# Designing a minibinder for tRNA acetyltransferase TAN1

The target is tRNA acetyltransferase TAN1 from Thermococcaceae.

Target sequence: MVVLIVTCPPGREGDAILELEWALDRVRVRGTDWRGLLVVESSLPKSEAIERLKRFETQAIQRVVPLDLIVQASPEGIEAAALELMRDKTGTFAVRARVRGNKKLKGMELERKIGGAIVRAYGLRVNLTDPDWTLAIEVLGKKAGVGVLGRGEVLKFEVAD

Starting binder: DEEAEELIELAKELLEKLEEAVKKSGNEKLLFTFENIKRNFRRGIENLSNNSSDDPEFARLLAKFERLIKYAKRFLKKAERKEERRRRQ

This is the structural model for those sequences.
């Protein structure tokens, strides 16, 4: 089972849902307080969901971020999740944080703090342009999703109009 | 129902245009999306045919079918734009 954060142009959520249902099994889609942002559950494992989404041309789905852990939106909770997910990784990494509906957390500060914690704990090198691993943090209000993504697991799609 | 028959004919015309554009391109991603549109049009036609126009469910099925037509029209434009760009290169 996988949890995904999916973005689409505002007003195109219905089209994005069609595309998700075509690509994935037993899809459960929850809207959010933000237009063009969906929380999506599927019965597929993460790797298979990614492979299926790569196989077709979309016109609504813009980005898909798989999540490995869901925690409270606190610096401590996010750091613990990030360290757990990066424990066995080698190579280079970058932290990418997006914050919505939370005044206490700032994306750039999270990226610096979490990146520093990973370097301190495991000695990995930062590469902001072409990392081996992307540590994705998606803060939605009081909750935060955290995922570790290898090359090709950060899904971005060309969207017309 | 008259509206449903018009939409079904439009869907069949769209499928023919889509099939030509997508298969001419040789693009596997376009083909995958086309196959899904085709399957959903076929299912939509079956659903409309299996329900009386007096059934409350018919209106829902028709609205869903019309939304799929709009999706397919947008996809056809996308496929045609990609083919035009390829030819210019």
């Amino acid at each position: 089972m996988v949890v995904l954060i999916v973005t689409c142009p505002p007003g195109r959520e219905g089209d994005a849902i069609l595309e998700l249902e075509w690509a994935l099994d037993r899809v459960r889609v929850r809207g959010t307080d933000w237009r063009g942002l969906l929380v999506v559950e599927s019965s597929l494992p993460k790797s298979e969901a990614i492979e299926r989404l790569k196989r077709f041309e979309t016109q609504a789905i813009q980005r898909v971020v798989p999540l490995d852990l869901i925690v409270q939106a606190s610096p401590e909770g996010i750091e613990a999740a990030a360290l757990e997910l990066m424990r066995d990784k080698t190579g280079t990494f970058a932290v990418r944080a997006r914050v919505r509906g939370n005044k206490k957390l700032k994306g750039m500060e999270l990226e610096r703090k979490i990146g520093g914690a990973i370097v301190r704990a495991y000695g990995l090198r930062v590469n902001l342009t072409d990392p081996d691993w992307t540590l994705a943090i998606e803060v939605l209000g009081k909750k935060a999703g955290v995922g570790v993504l290898g090359r090709g697991e950060v899904l971005k799609f060309e969207v017309a109009d | 129902d008259e509206e449903a028959e018009e939409l079904i004919e439009l869907a069949k015309e769209l499928l023919e245009k889509l099939e030509e554009a997508v298969k001419k391109s040789g693009n596997e991603k376009l083909l995958f999306t086309f196959e899904n549109i085709k399957r959903n049009f076929r299912r939509g036609i079956e659903n409309l045919s299996n329900n009386s126009s007096d059934d409350p469910e018919f209106a829902r099925l028709l609205a869903k079918f019309e939304r799929l037509i709009k999706y397919a029209k947008r996809f056809l434009k996308k496929a045609e734009r990609k083919e035009e760009r390829r030819r210019r290169q």

Every structure and outcome here is a computational prediction, and none comes from an assay.

## The surface around target Leu18 and Trp22

What do the binder substitutions Ile37Leu and Tyr71Lys do? In the starting design, our reference, Ile37 rests on target Trp22. Tyr71 lies against target Asp15, Leu18, Glu19, Trp22 and Gln59, hydrogen bonding to Glu19 and, through its backbone, to Gln59.

Prediction: The mutant is expected to be a far weaker binder and has no reliable docked arrangement. Lysine's charge may suit Leu18 and Trp22 poorly.

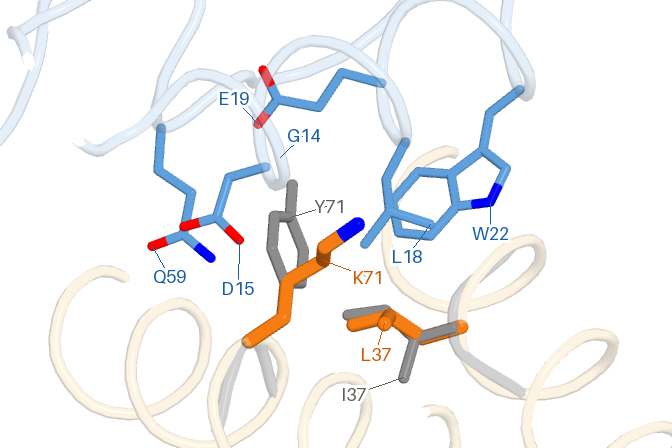
Tyr71Lys and Ile37Leu overlaid on the reference pose near target Leu18 and Trp22, with old side chains gray, new ones orange and target residues blue. In every panel, a dashed line is a polar contact in that particular model; the text counts only contacts that most of the models share.

How about Arg67Val with Tyr71Asn? Arg67 only grazes target Gly14 and Asp15, beside Tyr71's broad footprint.

Prediction: Binding is predicted to weaken sharply, again without a dependable pose. Asparagine is probably too polar to replace the ring.

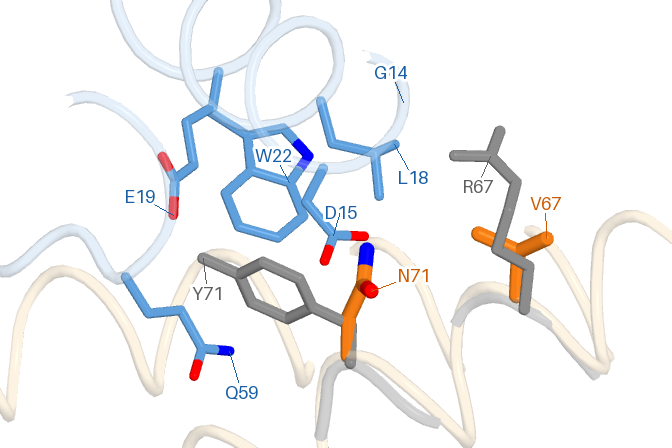
Tyr71Asn and Arg67Val overlaid on the reference pose near target Asp15, Leu18 and Trp22.

What happens with Phe32Trp and Arg81Leu? Phe32 sits against target Arg55 and Phe56, while Arg81 brushes target Ala160 and Asp161.

Prediction: The pair is predicted to be neutral. Trp32 keeps only Arg55, and Leu81 makes no lasting contact.

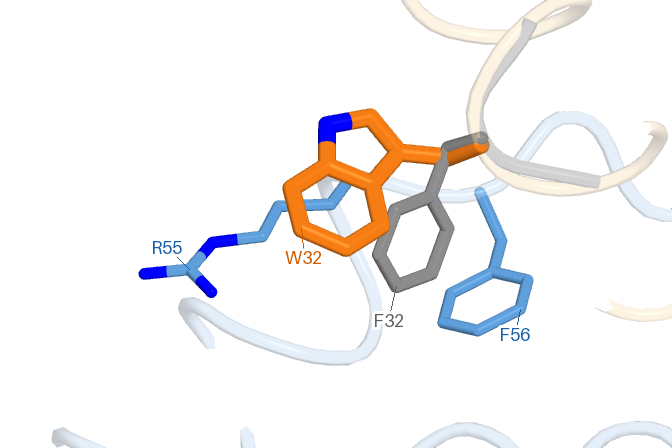
Phe32Trp beside target Arg55 and Phe56.

Do Gly26Lys and Leu68Met change anything? Gly26 is in a binder loop with no steady target contact, and Leu68 just reaches target Trp22.

Prediction: This mutant is far superior by the score and becomes the reference. Met68 settles against target Leu18 and Trp22, and binder Thr33 adds packing on target Phe56 and Glu57. Flexible methionine plausibly fits the hydrophobic patch better, though Lys26 could contribute without touching the target.

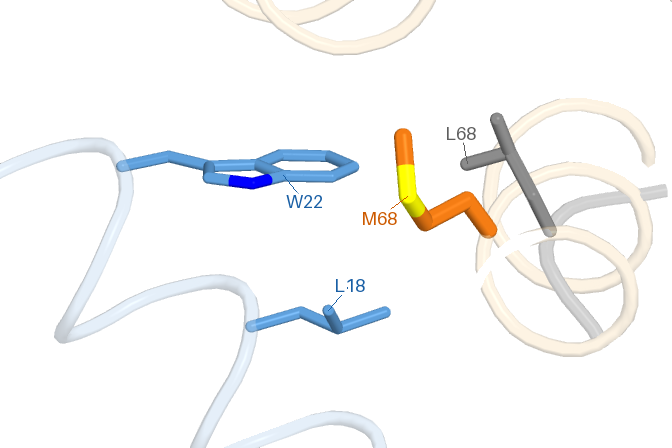
Leu68Met beside target Leu18 and Trp22.

## The target loop around Glu57 and its surroundings

How do Leu30Gln and Arg67Lys fare? Leu30 leans on target Glu57, and Arg67 now lies along target Gly14 and Leu18.

Prediction: They are predicted to be deleterious. Gln30 still meets Glu57, but binder Thr33 stops packing there and Lys67 only skims Leu18. Looser packing at either site could be responsible.

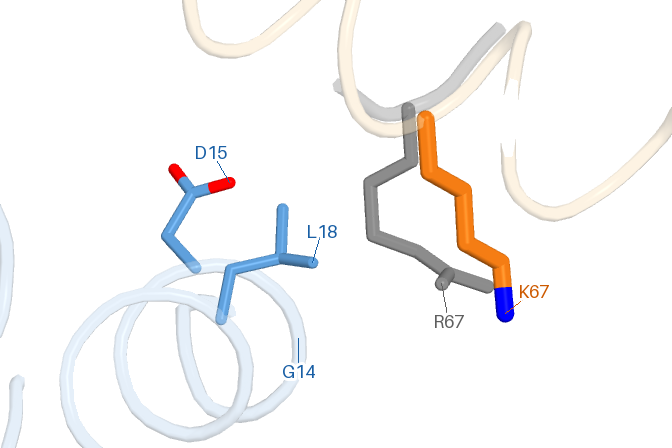
Arg67Lys near target Gly14, Asp15 and Leu18.

What follows from Ile37Leu with Phe75Lys? Ile37 contacts target Trp22, and Phe75 covers target Glu57.

Prediction: A much weaker binder is expected. Leu37 retains Trp22 and Lys75 hydrogen bonds to the Glu57 backbone, but binder Leu30 and Thr33 lose their hold on Glu57. The aromatic ring may help seat this loop.

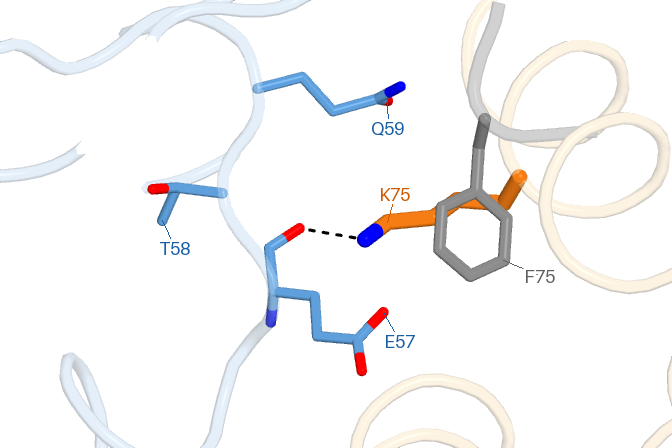
Phe75Lys beside target Glu57, Thr58 and Gln59.

What about Thr33Gln and Arg81Gly? Thr33 nestles against target Phe56 and Glu57, hydrogen bonding to the latter's backbone. Arg81 has no persistent partner.

Prediction: The pair is predicted to be strongly deleterious, and no trustworthy pose emerges. Glutamine may be too long for threonine's niche, or glycine may destabilize the binder's third helix.

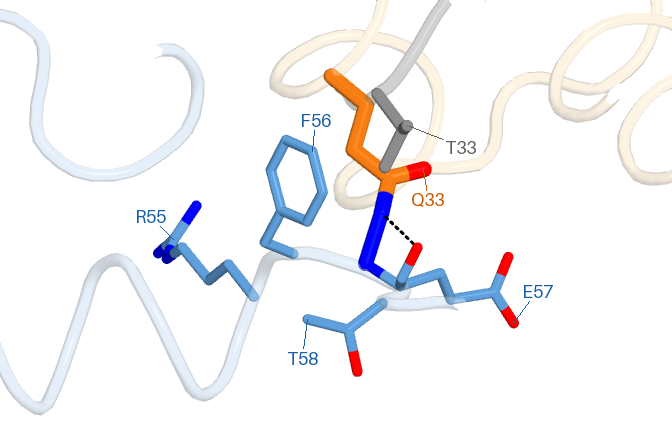
Thr33Gln beside target Phe56 and Glu57.

Where do Lys64Met and Lys78Arg lead? Lys64 forms a salt bridge with target Glu21. Lys78 forms one with target Glu57 and hydrogen bonds to the target's Thr58 backbone.

Prediction: The mutant is inferior by the score. Arg78 keeps its salt bridge but drops the Thr58 bond, while uncharged Met64 cannot pair with Glu21. Either loss might matter.

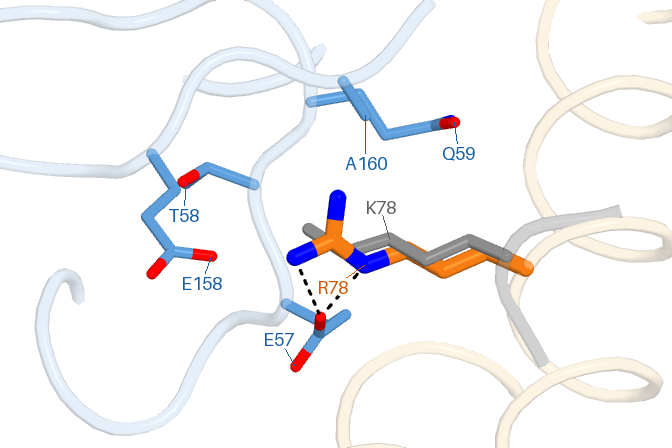
Lys78Arg near target Glu57, Thr58 and Ala160.

What if Phe32Trp comes with Gly44Ala? Phe32 contacts target Arg55 and Phe56, while Gly44 has no steady target contact.

Prediction: These substitutions are predicted to strengthen binding, and both join the reference. Trp32 holds both neighbors, and binder Lys29 gains a salt bridge with target Glu57. Since tryptophan appeared earlier in a neutral pair, alanine stabilizing the second helix is a plausible but untested explanation.

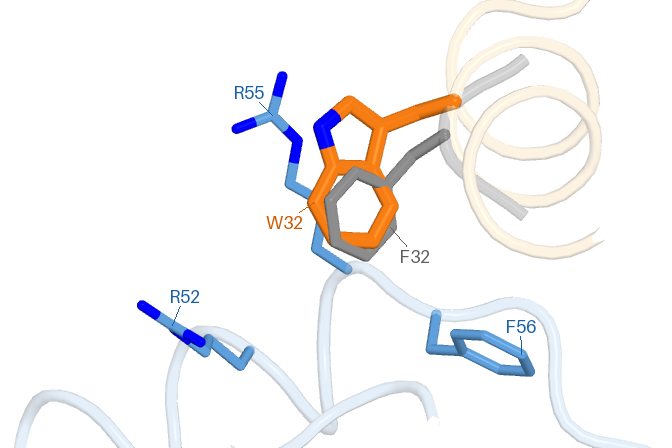
Phe32Trp near target Arg52, Arg55 and Phe56.

## Target Trp22 and its neighbors

How does the binder respond to Asn40Trp and Arg67Ala? Asn40 touches target Trp22, and Arg67 runs along target Gly14 and Leu18.

Prediction: The expected effect is neutral. Trp40 packs against Trp22 and target Asp25, but Ala67 hardly reaches Leu18, which binder Met68 also releases. Gains and losses may cancel.

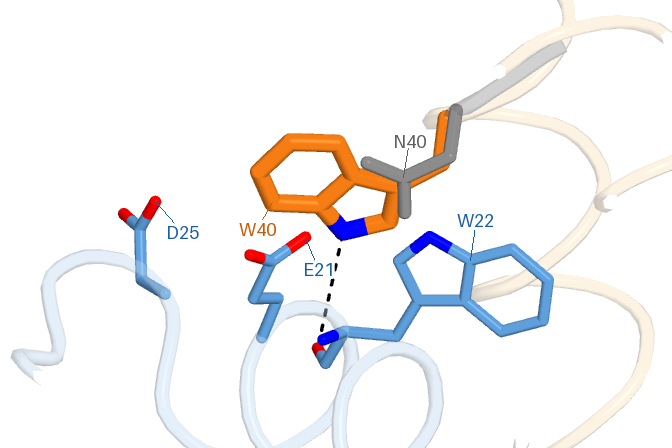
Asn40Trp near target Glu21, Trp22 and Asp25.

What comes of Met68Phe and Phe75Leu? Met68 spans target Leu18 and Trp22, while Phe75 contacts target Glu57 and Gln59.

Prediction: The mutant is markedly inferior by the score. Phe68 keeps only Trp22 and Leu75 only Glu57, suggesting that shape matters as well as hydrophobicity.

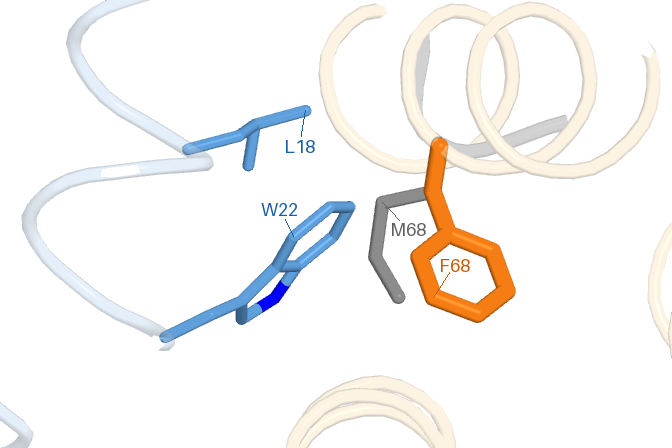
Met68Phe beside target Leu18 and Trp22.

What is the effect of Asn40Gly with Tyr71Leu? Asn40 rests on target Trp22. Tyr71 covers the patch around target Leu18 and hydrogen bonds to target Glu19.

Prediction: The combination is predicted to be beneficial and becomes the reference. Leu71 preserves most of the packing without the Glu19 bond, so nonpolar contact seems the more important role. Gly40 scarcely meets Trp22, perhaps making room for binder Arg39, which now bonds to the Trp22 backbone and forms a salt bridge with target Asp25.

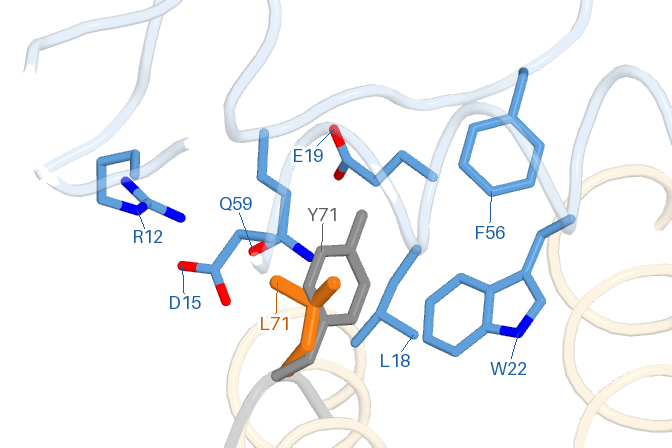
Tyr71Leu among target Asp15, Leu18, Glu19 and Trp22.

And Ile37Trp with Lys78Arg? Ile37 sits on target Trp22, while Lys78 engages target Glu57 and Thr58.

Prediction: Binding is expected to be much weaker. Both new residues keep those contacts, but binder Arg39 loses Trp22 and Asp25. Tryptophan's bulk may shift the second helix, although Arg78 could share responsibility.

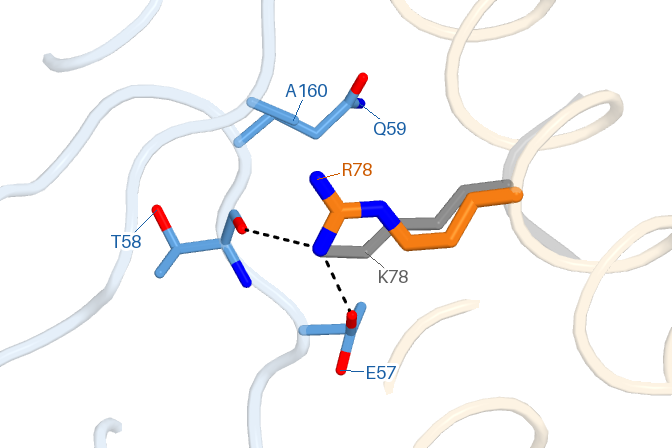
Lys78Arg beside target Glu57, Thr58 and Gln59.

What do Phe41Tyr and Leu71Gln bring? Phe41 grazes target Trp22, and Leu71 packs against target Asp15, Leu18, Glu19 and Trp22.

Prediction: They are predicted to weaken binding greatly. Tyr41 makes no stable contact, and Gln71 restores a Glu19 hydrogen bond but gives up Leu18. Like the earlier mutants, this suggests that position 71 favors a hydrophobic surface.

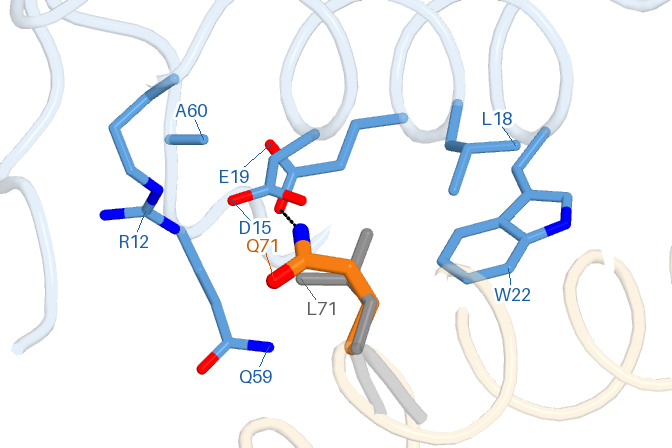
Leu71Gln near target Leu18, Glu19 and Trp22.

## Target Phe56 to Gln59

How do Asn36Leu and Lys78His compare with the reference? Asn36 contacts target Trp22 and Phe56, and Lys78 pairs with target Glu57.

Prediction: The two designs are about level by the score. Leu36 keeps both neighbors, and His78 trades the salt bridge for a hydrogen bond. Binder Arg39 loses its Trp22 and Asp25 contacts here too, so that loss alone need not be costly.

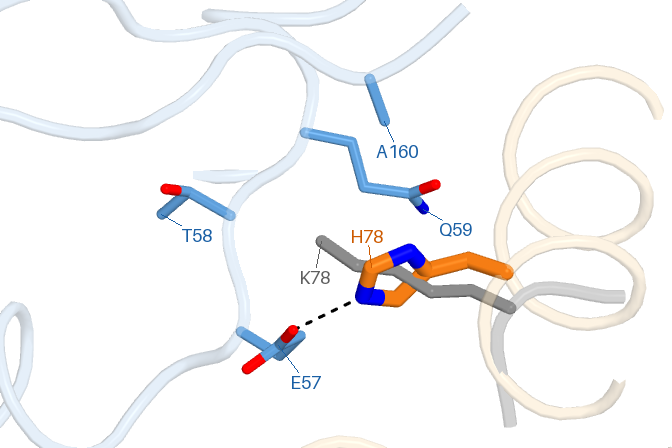
Lys78His beside target Glu57, Thr58 and Gln59.

What happens under Arg74Glu and Phe75Ile? Arg74 sits near the like-charged target Arg12, and Phe75 lies on target Glu57.

Prediction: The pair is predicted to be severely deleterious. Glu74 forms a salt bridge with Arg12, but Ile75 leaves Glu57 for target Trp22 and Gln59, and binder Lys78 loses Glu57 too. Disrupting that loop probably outweighs the new charge pair.

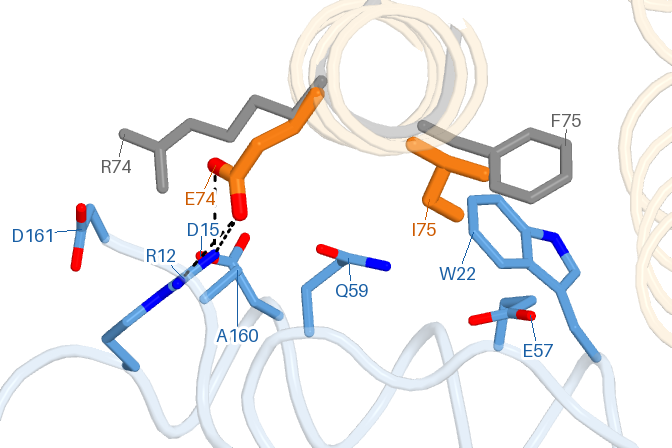
Arg74Glu and Phe75Ile near target Arg12, Trp22, Glu57 and Gln59.

## What this target wants from a binder

The best design carries Gly26Lys, Phe32Trp, Asn40Gly, Gly44Ala, Leu68Met and Tyr71Leu. It is far superior to the start by the score, with a confidently modelled interface.

Final binder: DEEAEELIELAKELLEKLEEAVKKSKNEKLLWTFENIKRGFRRAIENLSNNSSDDPEFARLLAKFERMIKLAKRFLKKAERKEERRRRQ

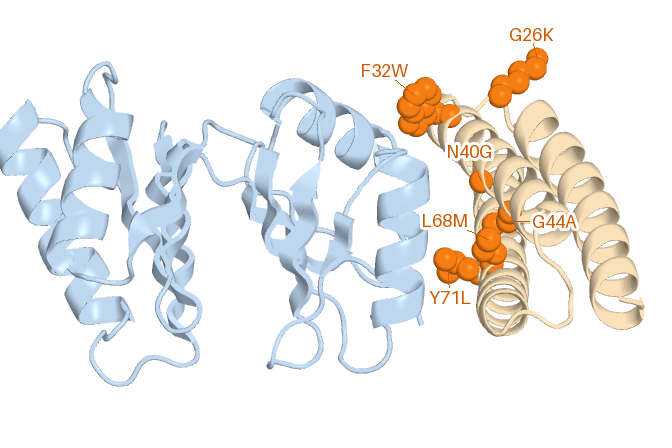
The final complex, with the target pale blue, the binder pale orange and substituted side chains as orange spheres.

Because substitutions came in pairs, individual preferences remain inferences. On target Leu18 and Trp22, the predictions favor well-fitted hydrophobic binder side chains: Ile37, Met68 and Leu71. Along target Arg55 to Gln59, they favor an aromatic at binder position 32, compact Thr33 with its hydrogen bond, and the ring of Phe75.

Positive binder residues complement the surrounding acids. Lys29, Lys78 and Lys82 meet target Glu57, Arg39 and Arg43 meet Asp25, Lys64 meets Glu21, and Arg67 meets Asp15.

The predictions disfavor lysine, asparagine or glutamine at binder position 71, the tested replacements of Thr33, Ile37 and Phe75, and arginine at 78. They also caution against gaining a polar contact at the expense of packing on the target's Leu18 or Glu57.